Target, a PAS domain S-box protein from a Chitinophagaceae bacterium: MFTNTGHLVSLFENATEGIVITNRQGMIIMVNPAAARMFGYDAIDLAGKQLEVLIPDRYHHHHHELREGFYKQPSNRSMGQNRDLYGRKKDGSDLAVEVSLSHYRFDEELFVIAFIIDITRRKEIEANMVKQQKNWKKSAARSAASMQNWKPRWRKEP

Starting design, a 90-residue minibinder: SKSPMEMASEVIQYMADYIKEKKKSGSINKEKLEKKGEEALEDLQEKLKKAKSNGNDFSPSEILRALIIVVAMGAIMIKKAMKEAKEEKQ

A model of the two together, with the target as the first chain:
């Protein structure tokens, strides 16, 4: 109970969800090791960068508008659960994610905390399920066609 | 009833108020702020335990996120307060 800050830091450092904290300007203040690993960065290289380095270029304009709206009227949010949401890894590839946002004000400054879950495996499973469903539909259609041509034995024989 | 995130927000606000008071009195001290951060985390844990005993059923993810937020915001607030106190002594 009378321990130093080591226990406090351990919760942030050992979390399995990615954590990214930004200020109002969108500058990255802190990331935990999980976030750095999932995006393919060393954590020290992310501090001081704009959040947009983690966002695919195709989304930058829209994301900037959404962020500006969030800062004017902040609320806690979850994103990526009902539609595709992607981050951008250092190597330029997409990272499928779910993000939960929260916000806190200190000393007249707004801080936004993002909890990030890598859902690559879940997206792979979903894609395989859709593929299997298409294969089942093709099999069912072929079976139905075969049965349309089927004739009972008494109908074939005079 | 209050969510773990709302409890975290309350605890963070108490710590922010403490820091504001110590800035006004010129009493900013890193060791005391770190101890206050530890107390803030313990306060959140007690609020969560009390809520559970009153029948609230929070997911492990909600609980963990709330604890992490208090830790992360505590660290940010201490770092900012110490930087400002150092600059004022120059």
């Amino acid at each position: 109970m009378f321990t130093n800050t080591g226990h406090l830091v351990s919760l942030f450092e050992n979390a399995t969800e990615g954590i990214v904290i930004t200020n109002r300007q969108g500058m990255i203040i802190m990331v935990n090791p999980a976030a750095a690993r999932m995006f393919g960065y060393d954590a020290i290289d992310l501090a001081g960068k704009q959040l947009e380095v983690l966002i695919p270029d195709r989304y930058h304009h829209h994301h900037h508008e959404l962020r500006e709206g969030f800062y004017k009227q902040p609320s806690n949010r979850s994103m990526g659960q009902n539609r595709d949401l992607y981050g951008r890894k250092k190597d330029g590839s997409d990272l499928a994610v779910e993000v939960s946002l929260s916000h806190y004000r200190f000393d007249e400054e707004l801080f936004v905390i993002a909890f990030i879950i890598d859902i690559t495996r879940r997206k792979e499973i979903e894609a395989n399920m859709v593929k299997q469903q298409k294969n089942w539909k093709k099999s069912a259609a072929r079976s139905a066609a075969s049965m349309q041509n089927w004739k009972p034995r008494w109908r074939k024989e005079p | 009833s209050k969510s773990p995130m709302e409890m975290a927000s309350e605890v963070i606000q108490y710590m922010a108020d403490y820091i504001k008071e110590k800035k006004k009195s010129g009493s900013i001290n890193k060791e005391k702020l770190e101890k206050k951060g530890e107390e803030a985390l313990e306060d959140l844990q007690e609020k969560l335990k009390k809520a559970k005993s009153n029948g609230n059923d929070f997911s492990p993810s909600e609980i963990l996120r709330a604890l992490i937020i208090v830790v992360a915001m505590g660290a940010i607030m201490i770092k900012k307060a110490m930087k400002e106190a150092k600059e004022e002594k120059q």

The site is a largely hydrophobic surface formed by a short N-terminal helix of the target, carrying Leu8, Leu11 and Phe12, and by strands that present Ile19, Ile21, Met30, Tyr104, Phe106, Phe111, Ile113 and Phe115. The target's acidic Glu17, Asp107 and Glu109 border it. Binder helix 3 lies across this surface, flanked by helix 1 near the target's Tyr104 and Phe106 and by helix 2 near its Leu8.

All structures and binding outcomes here are computational estimates, and none has been measured. Each mutant is built on, and compared with, the best design so far, called the incumbent. Replacements are always in the binder.

## Mutant 1: position 45

Changing glutamine 45 to alanine is predicted to strengthen binding. Neither side chain at this helix 2 position makes a steady contact with the target, so the contacts do not explain the gain. Alanine favors helical structure and may help indirectly. Ala45 is carried forward.

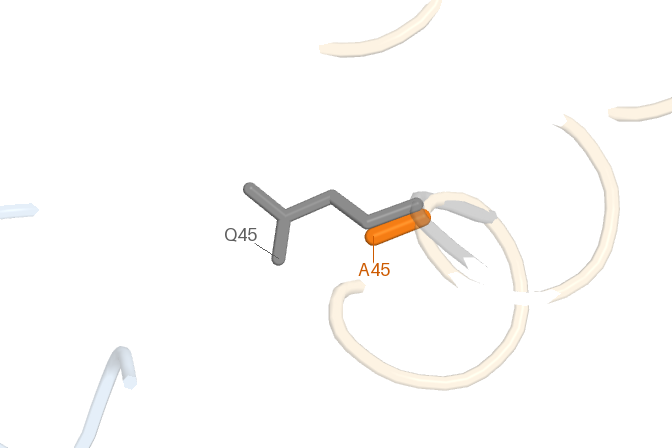
Glutamine 45 to alanine, with the old side chain in gray and the new one in orange; target residues are blue in the close-ups, but none is near enough to be drawn here. Here and below, any dashes link polar atoms that lie close in one sampled model; a bond that most other predictions lack is treated as absent in the text.

## Mutant 2: position 77

With methionine 77 to phenylalanine, computed binding goes down. Met77, on helix 3, packs against the target's Phe106, and the new ring touches both Phe106 and Phe111. Other contacts shift: binder Lys80 loses its packing and salt bridge with target Asp107, binder Ile68 trades target Phe115 for Phe12, and binder Ser61 gains a hydrogen bond to target Glu17. The rigid ring may fit less easily than flexible methionine, despite its extra contact. Met77 stays.

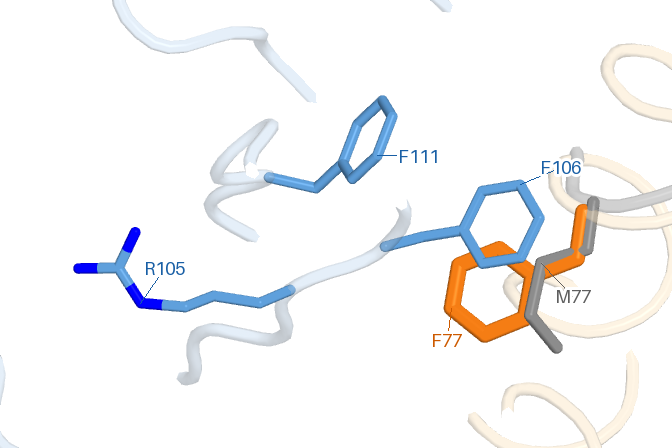
Methionine 77 to phenylalanine, beside target Arg105, Phe106 and Phe111.

## Mutant 3: position 68

Replacement of isoleucine 68 by phenylalanine is predicted to destabilize the complex greatly. From helix 3, Ile68 reaches the target's Leu11, Ile19 and Phe115, bridging its helix and strands. Phe68 keeps Ile19 and picks up Phe12 but loses the other two, while binder Ser61 again gains a hydrogen bond to target Glu17. The pocket seems shaped for a compact, branched side chain. The incumbent is retained.

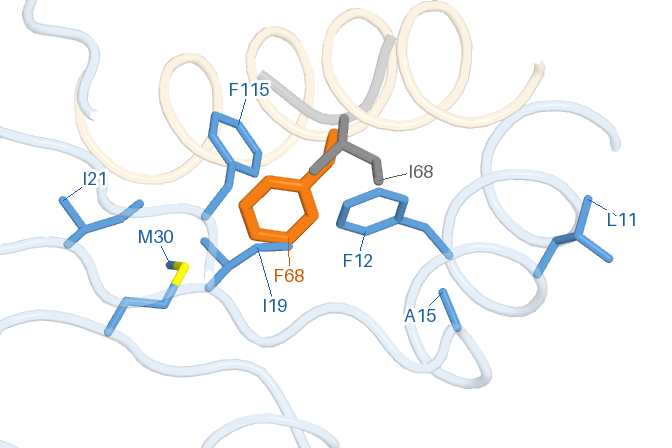
Isoleucine 68 to phenylalanine, among target Leu11, Phe12, Ala15, Ile19, Ile21, Met30 and Phe115.

## Mutant 4: position 65

Computed binding falls sharply on changing arginine 65 to methionine. Arg65, on helix 3, forms a salt bridge with the target's Glu17, hydrogen-bonds to Ser100 and lies against Phe115. The mutant cannot be placed on the target reliably, so its contacts are unknown. Methionine offers a long nonpolar chain but neither charge nor a hydrogen-bond donor, which suggests that arginine's polar tip helps anchor the binder. Arg65 is kept.

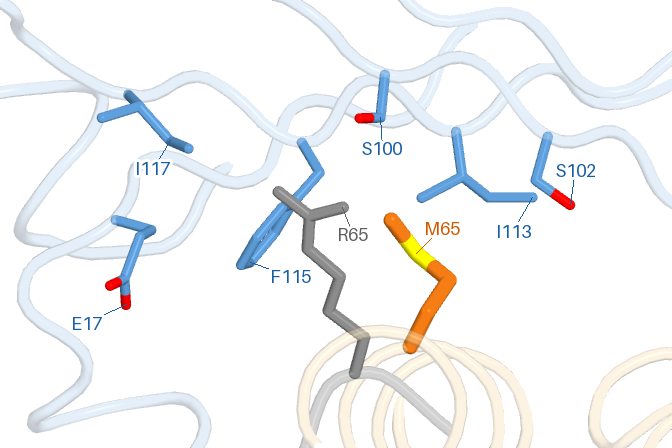
Arginine 65 to methionine, with target Glu17, Ser100, Ser102, Ile113, Phe115 and Ile117.

## Mutant 5: position 76

Isoleucine 76 to methionine is predicted to weaken binding substantially. Ile76, further along helix 3, rests against the target's Ile21, Met30 and Phe111, whereas Met76 retains only Phe111. Both side chains are hydrophobic, so shape is the likely difference, with branched isoleucine covering a patch that the slender methionine does not. The replacement is dropped.

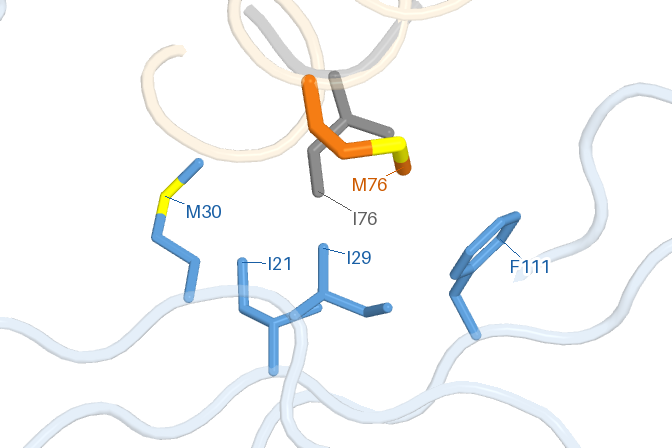
Isoleucine 76 to methionine, facing target Ile21, Ile29, Met30 and Phe111.

## Mutant 6: positions 38, 61 and 69

This mutant combines glutamate 38 to valine, serine 61 to asparagine and isoleucine 69 to leucine, and computed binding goes down steeply. On helix 2, Glu38 only grazes the target's N-terminal region, while Val38 packs against its Leu8. On helix 3, Asn61 merely brushes target Glu17, as serine does. Ile69 contacts the target's Tyr104, Ile113 and Phe115, of which Leu69 keeps only Ile113. Binder Gln13 gains a hydrogen bond to target Tyr104. The loss cannot be assigned to any one replacement, and none is kept.

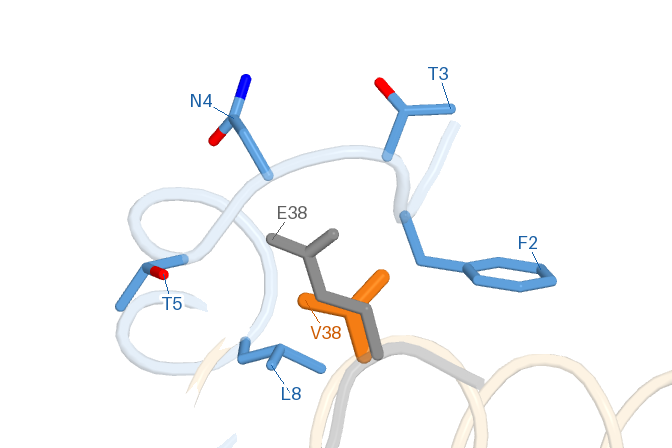
Glutamate 38 to valine, near target Phe2, Thr3, Asn4, Thr5 and Leu8.

## Mutant 7: position 73

Changing methionine 73 to leucine leaves computed binding about the same. Both helix 3 side chains pack against the target's Tyr104 and Ile113, and leucine exchanges Phe111 for Phe106. Meanwhile the binder's Ala16, Ile19 and Lys80 lose contact with target Phe106. Leucine's own contact with that ring may offset these losses. The incumbent keeps Met73.

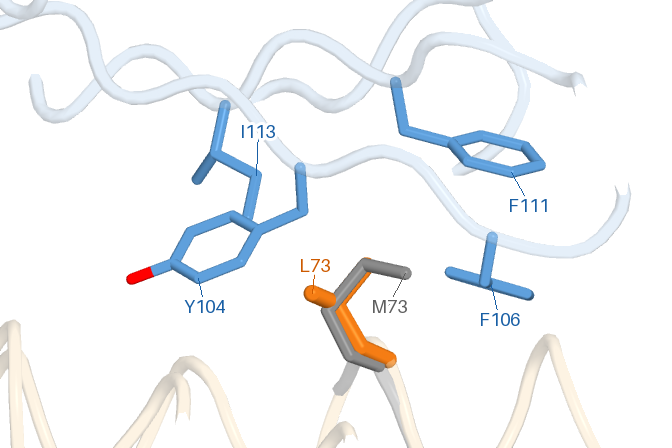
Methionine 73 to leucine, among target Tyr104, Phe106, Phe111 and Ile113.

## Mutant 8: positions 19, 68 and 80

Together, isoleucine 19 to histidine, isoleucine 68 to methionine and lysine 80 to asparagine are predicted to destabilize the complex severely. In the incumbent, Ile19 on helix 1 touches target Phe106, and Ile68 fills its hydrophobic pocket. Lys80 on helix 3 lies against target Phe106 and Asp107 and forms salt bridges with Asp107 and Glu109. No dependable bound arrangement emerges for the mutant. Altered packing and the lost positive charge could each contribute, but their effects cannot be separated. All three replacements are discarded.

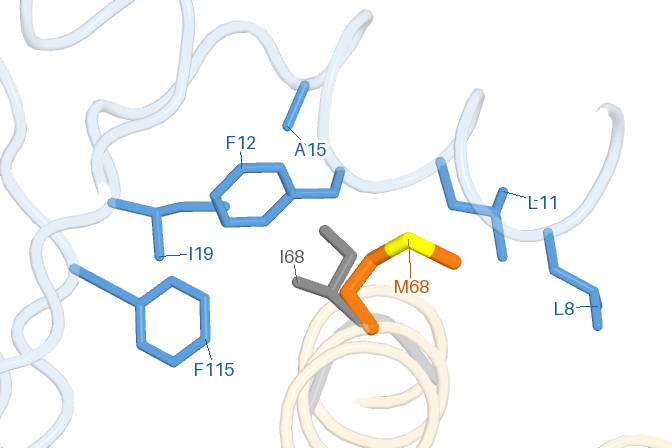
Isoleucine 68 to methionine, with the mutant laid onto the earlier design's pose beside target Leu8, Leu11, Phe12, Ala15, Ile19 and Phe115.

## Mutant 9: position 41

Leucine 41 to histidine makes little difference to computed binding. Leu41, on helix 2, contacts the target's Phe2 and Leu8. His41 holds only Leu8, and binder Ile68 loses target Phe115. This edge of the interface apparently tolerates a more polar side chain. The incumbent stands.

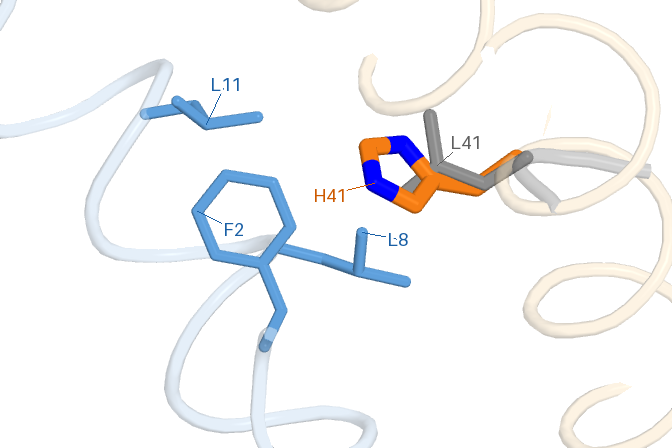
Leucine 41 to histidine, next to target Phe2, Leu8 and Leu11.

## Mutant 10: positions 9, 38 and 71

Binding is predicted to weaken with serine 9 to tryptophan, glutamate 38 to asparagine and valine 71 to leucine. On helix 1, Ser9 scarcely reaches target Tyr104, whereas Trp9 packs against His103, Tyr104 and Ile113. Asn38 remains marginal, and Leu71 on helix 3 contacts target Leu8 as valine does. The binder's Gln13 and Ser61 gain hydrogen bonds to target Tyr104 and Glu17, respectively. However, binder Ile69 loses target Tyr104, and binder Ile68 shifts from target Phe115 to Phe12. The added bulk may disturb the seating of helix 3, although no single cause is isolated. The mutant is set aside.

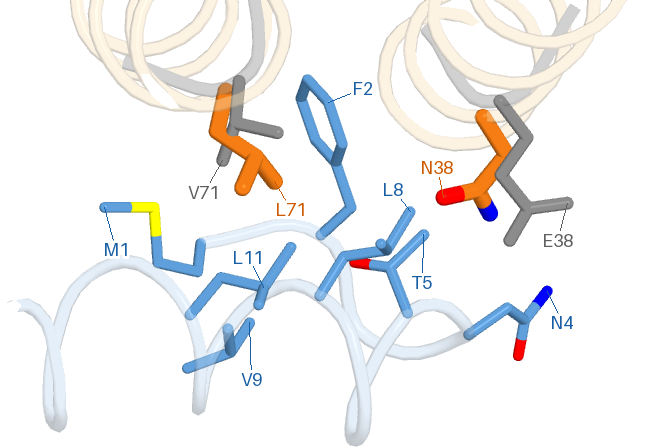
Valine 71 to leucine and glutamate 38 to asparagine, with target Met1, Phe2, Asn4, Thr5, Leu8, Val9 and Leu11.

## Mutant 11: position 20

With lysine 20 to leucine, computed binding goes up. Lys20, on helix 1, has no persistent partner on the target, but Leu20 packs against its Phe106 and Asp107. The binder also gains packing from Glu38 to target Leu8 and from Ile68 to target Phe12, plus a hydrogen bond from Ser61 to target Glu17. Binder Lys80 no longer packs against target Asp107. Fuller nonpolar cover of the Phe106 ring is a plausible source of the gain. Leu20 joins Ala45 in the incumbent.

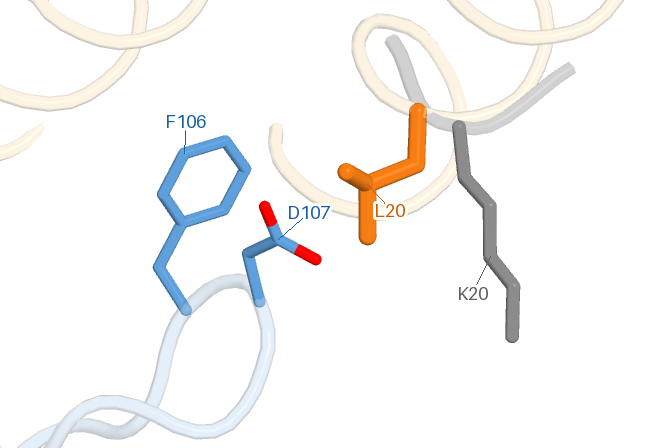
Lysine 20 to leucine, beside target Phe106 and Asp107.

## Mutant 12: position 49

Computed binding is essentially unchanged by lysine 49 to glutamate. Neither side chain at this helix 2 position engages the target consistently, which probably explains why reversing the charge matters so little. Binder Leu67 gains a contact with target Leu11, without evident benefit. Lys49 remains.

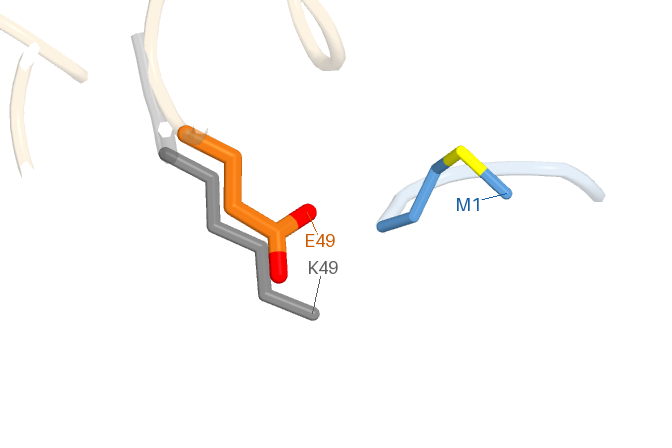
Lysine 49 to glutamate, with target Met1.

## Mutant 13: positions 12, 65 and 80

The combination of isoleucine 12 to tyrosine, arginine 65 to alanine and lysine 80 to phenylalanine is predicted to weaken binding drastically. In the incumbent, Ile12 on helix 1 contacts target Tyr104, Arg65 engages target Glu17, Ser100 and Phe115, and Lys80 touches target Phe106 while pairing with Glu109. The mutant's position on the target is too uncertain to assign contacts. Losing Arg65 could be sufficient, as mutant 4 suggests, so little can be concluded about the other two replacements. None is adopted.

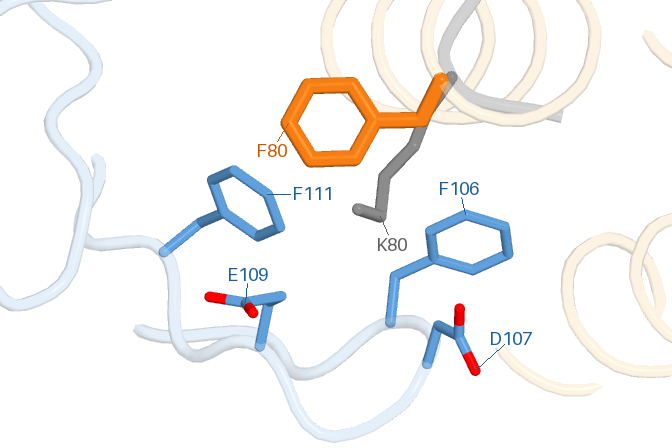
Lysine 80 to phenylalanine, near target Phe106, Asp107, Glu109 and Phe111.

## Mutant 14: positions 61, 69 and 71

Serine 61 to arginine, isoleucine 69 to serine and valine 71 to tyrosine are jointly predicted to stabilize the complex. All lie on helix 3. Arg61 replaces serine's hydrogen bond to target Glu17 with packing and a salt bridge. Tyr71 extends valine's contact with target Leu8 to Val9 and Phe12. Ser69 only skims the target's Tyr104, Ile113 and Phe115, against which isoleucine packs. The binder's Glu38 and Ala72 also lose target Leu8 and Phe12, respectively.

The new charge pair and broader aromatic contact may outweigh these losses, but no replacement can be credited alone. Close packing at position 69 is evidently dispensable in this setting, which cautions against blaming mutant 6 on that position's lost contacts. All three replacements are carried forward.

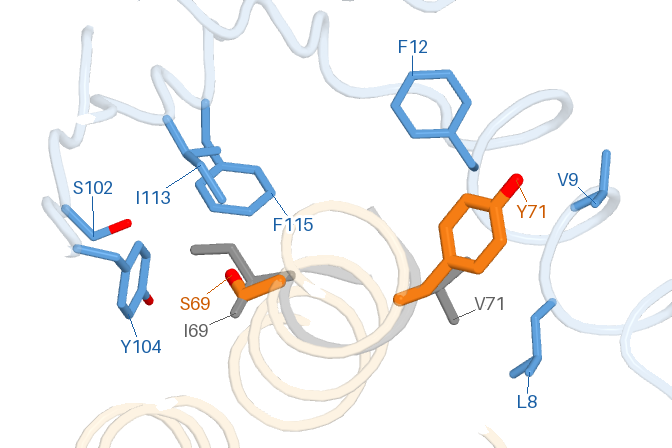
Valine 71 to tyrosine and isoleucine 69 to serine, with target Leu8, Val9, Phe12, Ser102, Tyr104, Ile113 and Phe115.

## Mutant 15: position 76

Changing isoleucine 76 to proline brings a large drop in computed binding. Ile76 now contacts the target's Ile21, Ile29, Met30 and Phe111, and Pro76 keeps only Phe111. Proline lacks a backbone amide hydrogen and may also distort helix 3. Methionine gives up much the same patch in mutant 5, so lost coverage is the likely common cause. Ile76 is retained.

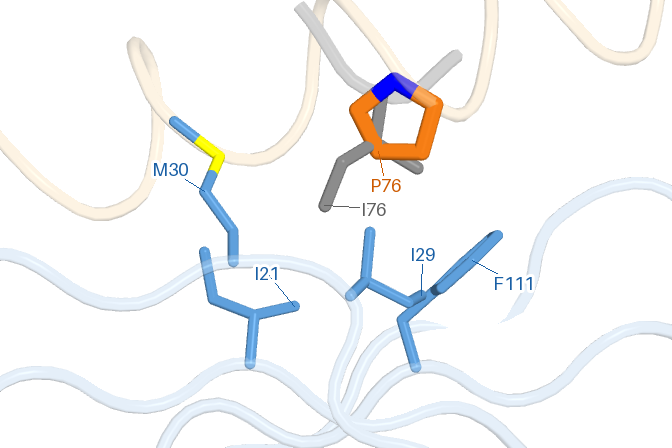
Isoleucine 76 to proline, facing target Ile21, Ile29, Met30 and Phe111.

## Final design

The best design overall is mutant 14, which carries Leu20, Ala45, Arg61, Ser69 and Tyr71. Its interface is modelled with confidence, and its predicted binding is far stronger than that of the starting design.

Final sequence: SKSPMEMASEVIQYMADYILEKKKSGSINKEKLEKKGEEALEDLAEKLKKAKSNGNDFSPREILRALISVYAMGAIMIKKAMKEAKEEKQ

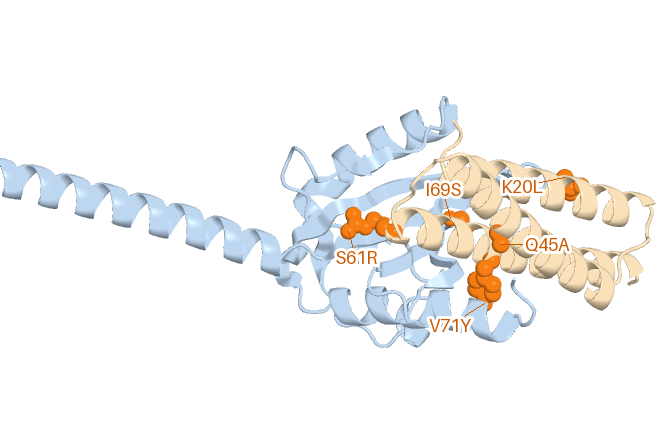
The whole final complex, with the target in pale blue, the binder in pale orange and side chains that differ from the start as orange spheres.

For this target, the predictions favor a helix with branched hydrophobic side chains at two positions. Binder Ile68 fits among the target's Leu11, Phe12, Ile19 and Phe115, and binder Ile76 covers its Ile21, Ile29, Met30 and Phe111. Arginine is favored at binder position 65, where it reaches target Glu17 and Ser100. Around target Phe106, the preferred binder residues are leucine at 20 and methionine at 77, with methionine or leucine serving at nearby 73.

Binder Arg61 at target Glu17 and binder Tyr71 against the target's N-terminal helix are favored as a set with Ser69. Binder Lys23 and Lys80 complement target Asp107, although neither is tested alone. Alanine is preferred to glutamine at 45, and positions 41 and 49 appear tolerant. The predictions argue against removing Arg65, placing phenylalanine at 68 or 77, and putting methionine or proline at 76.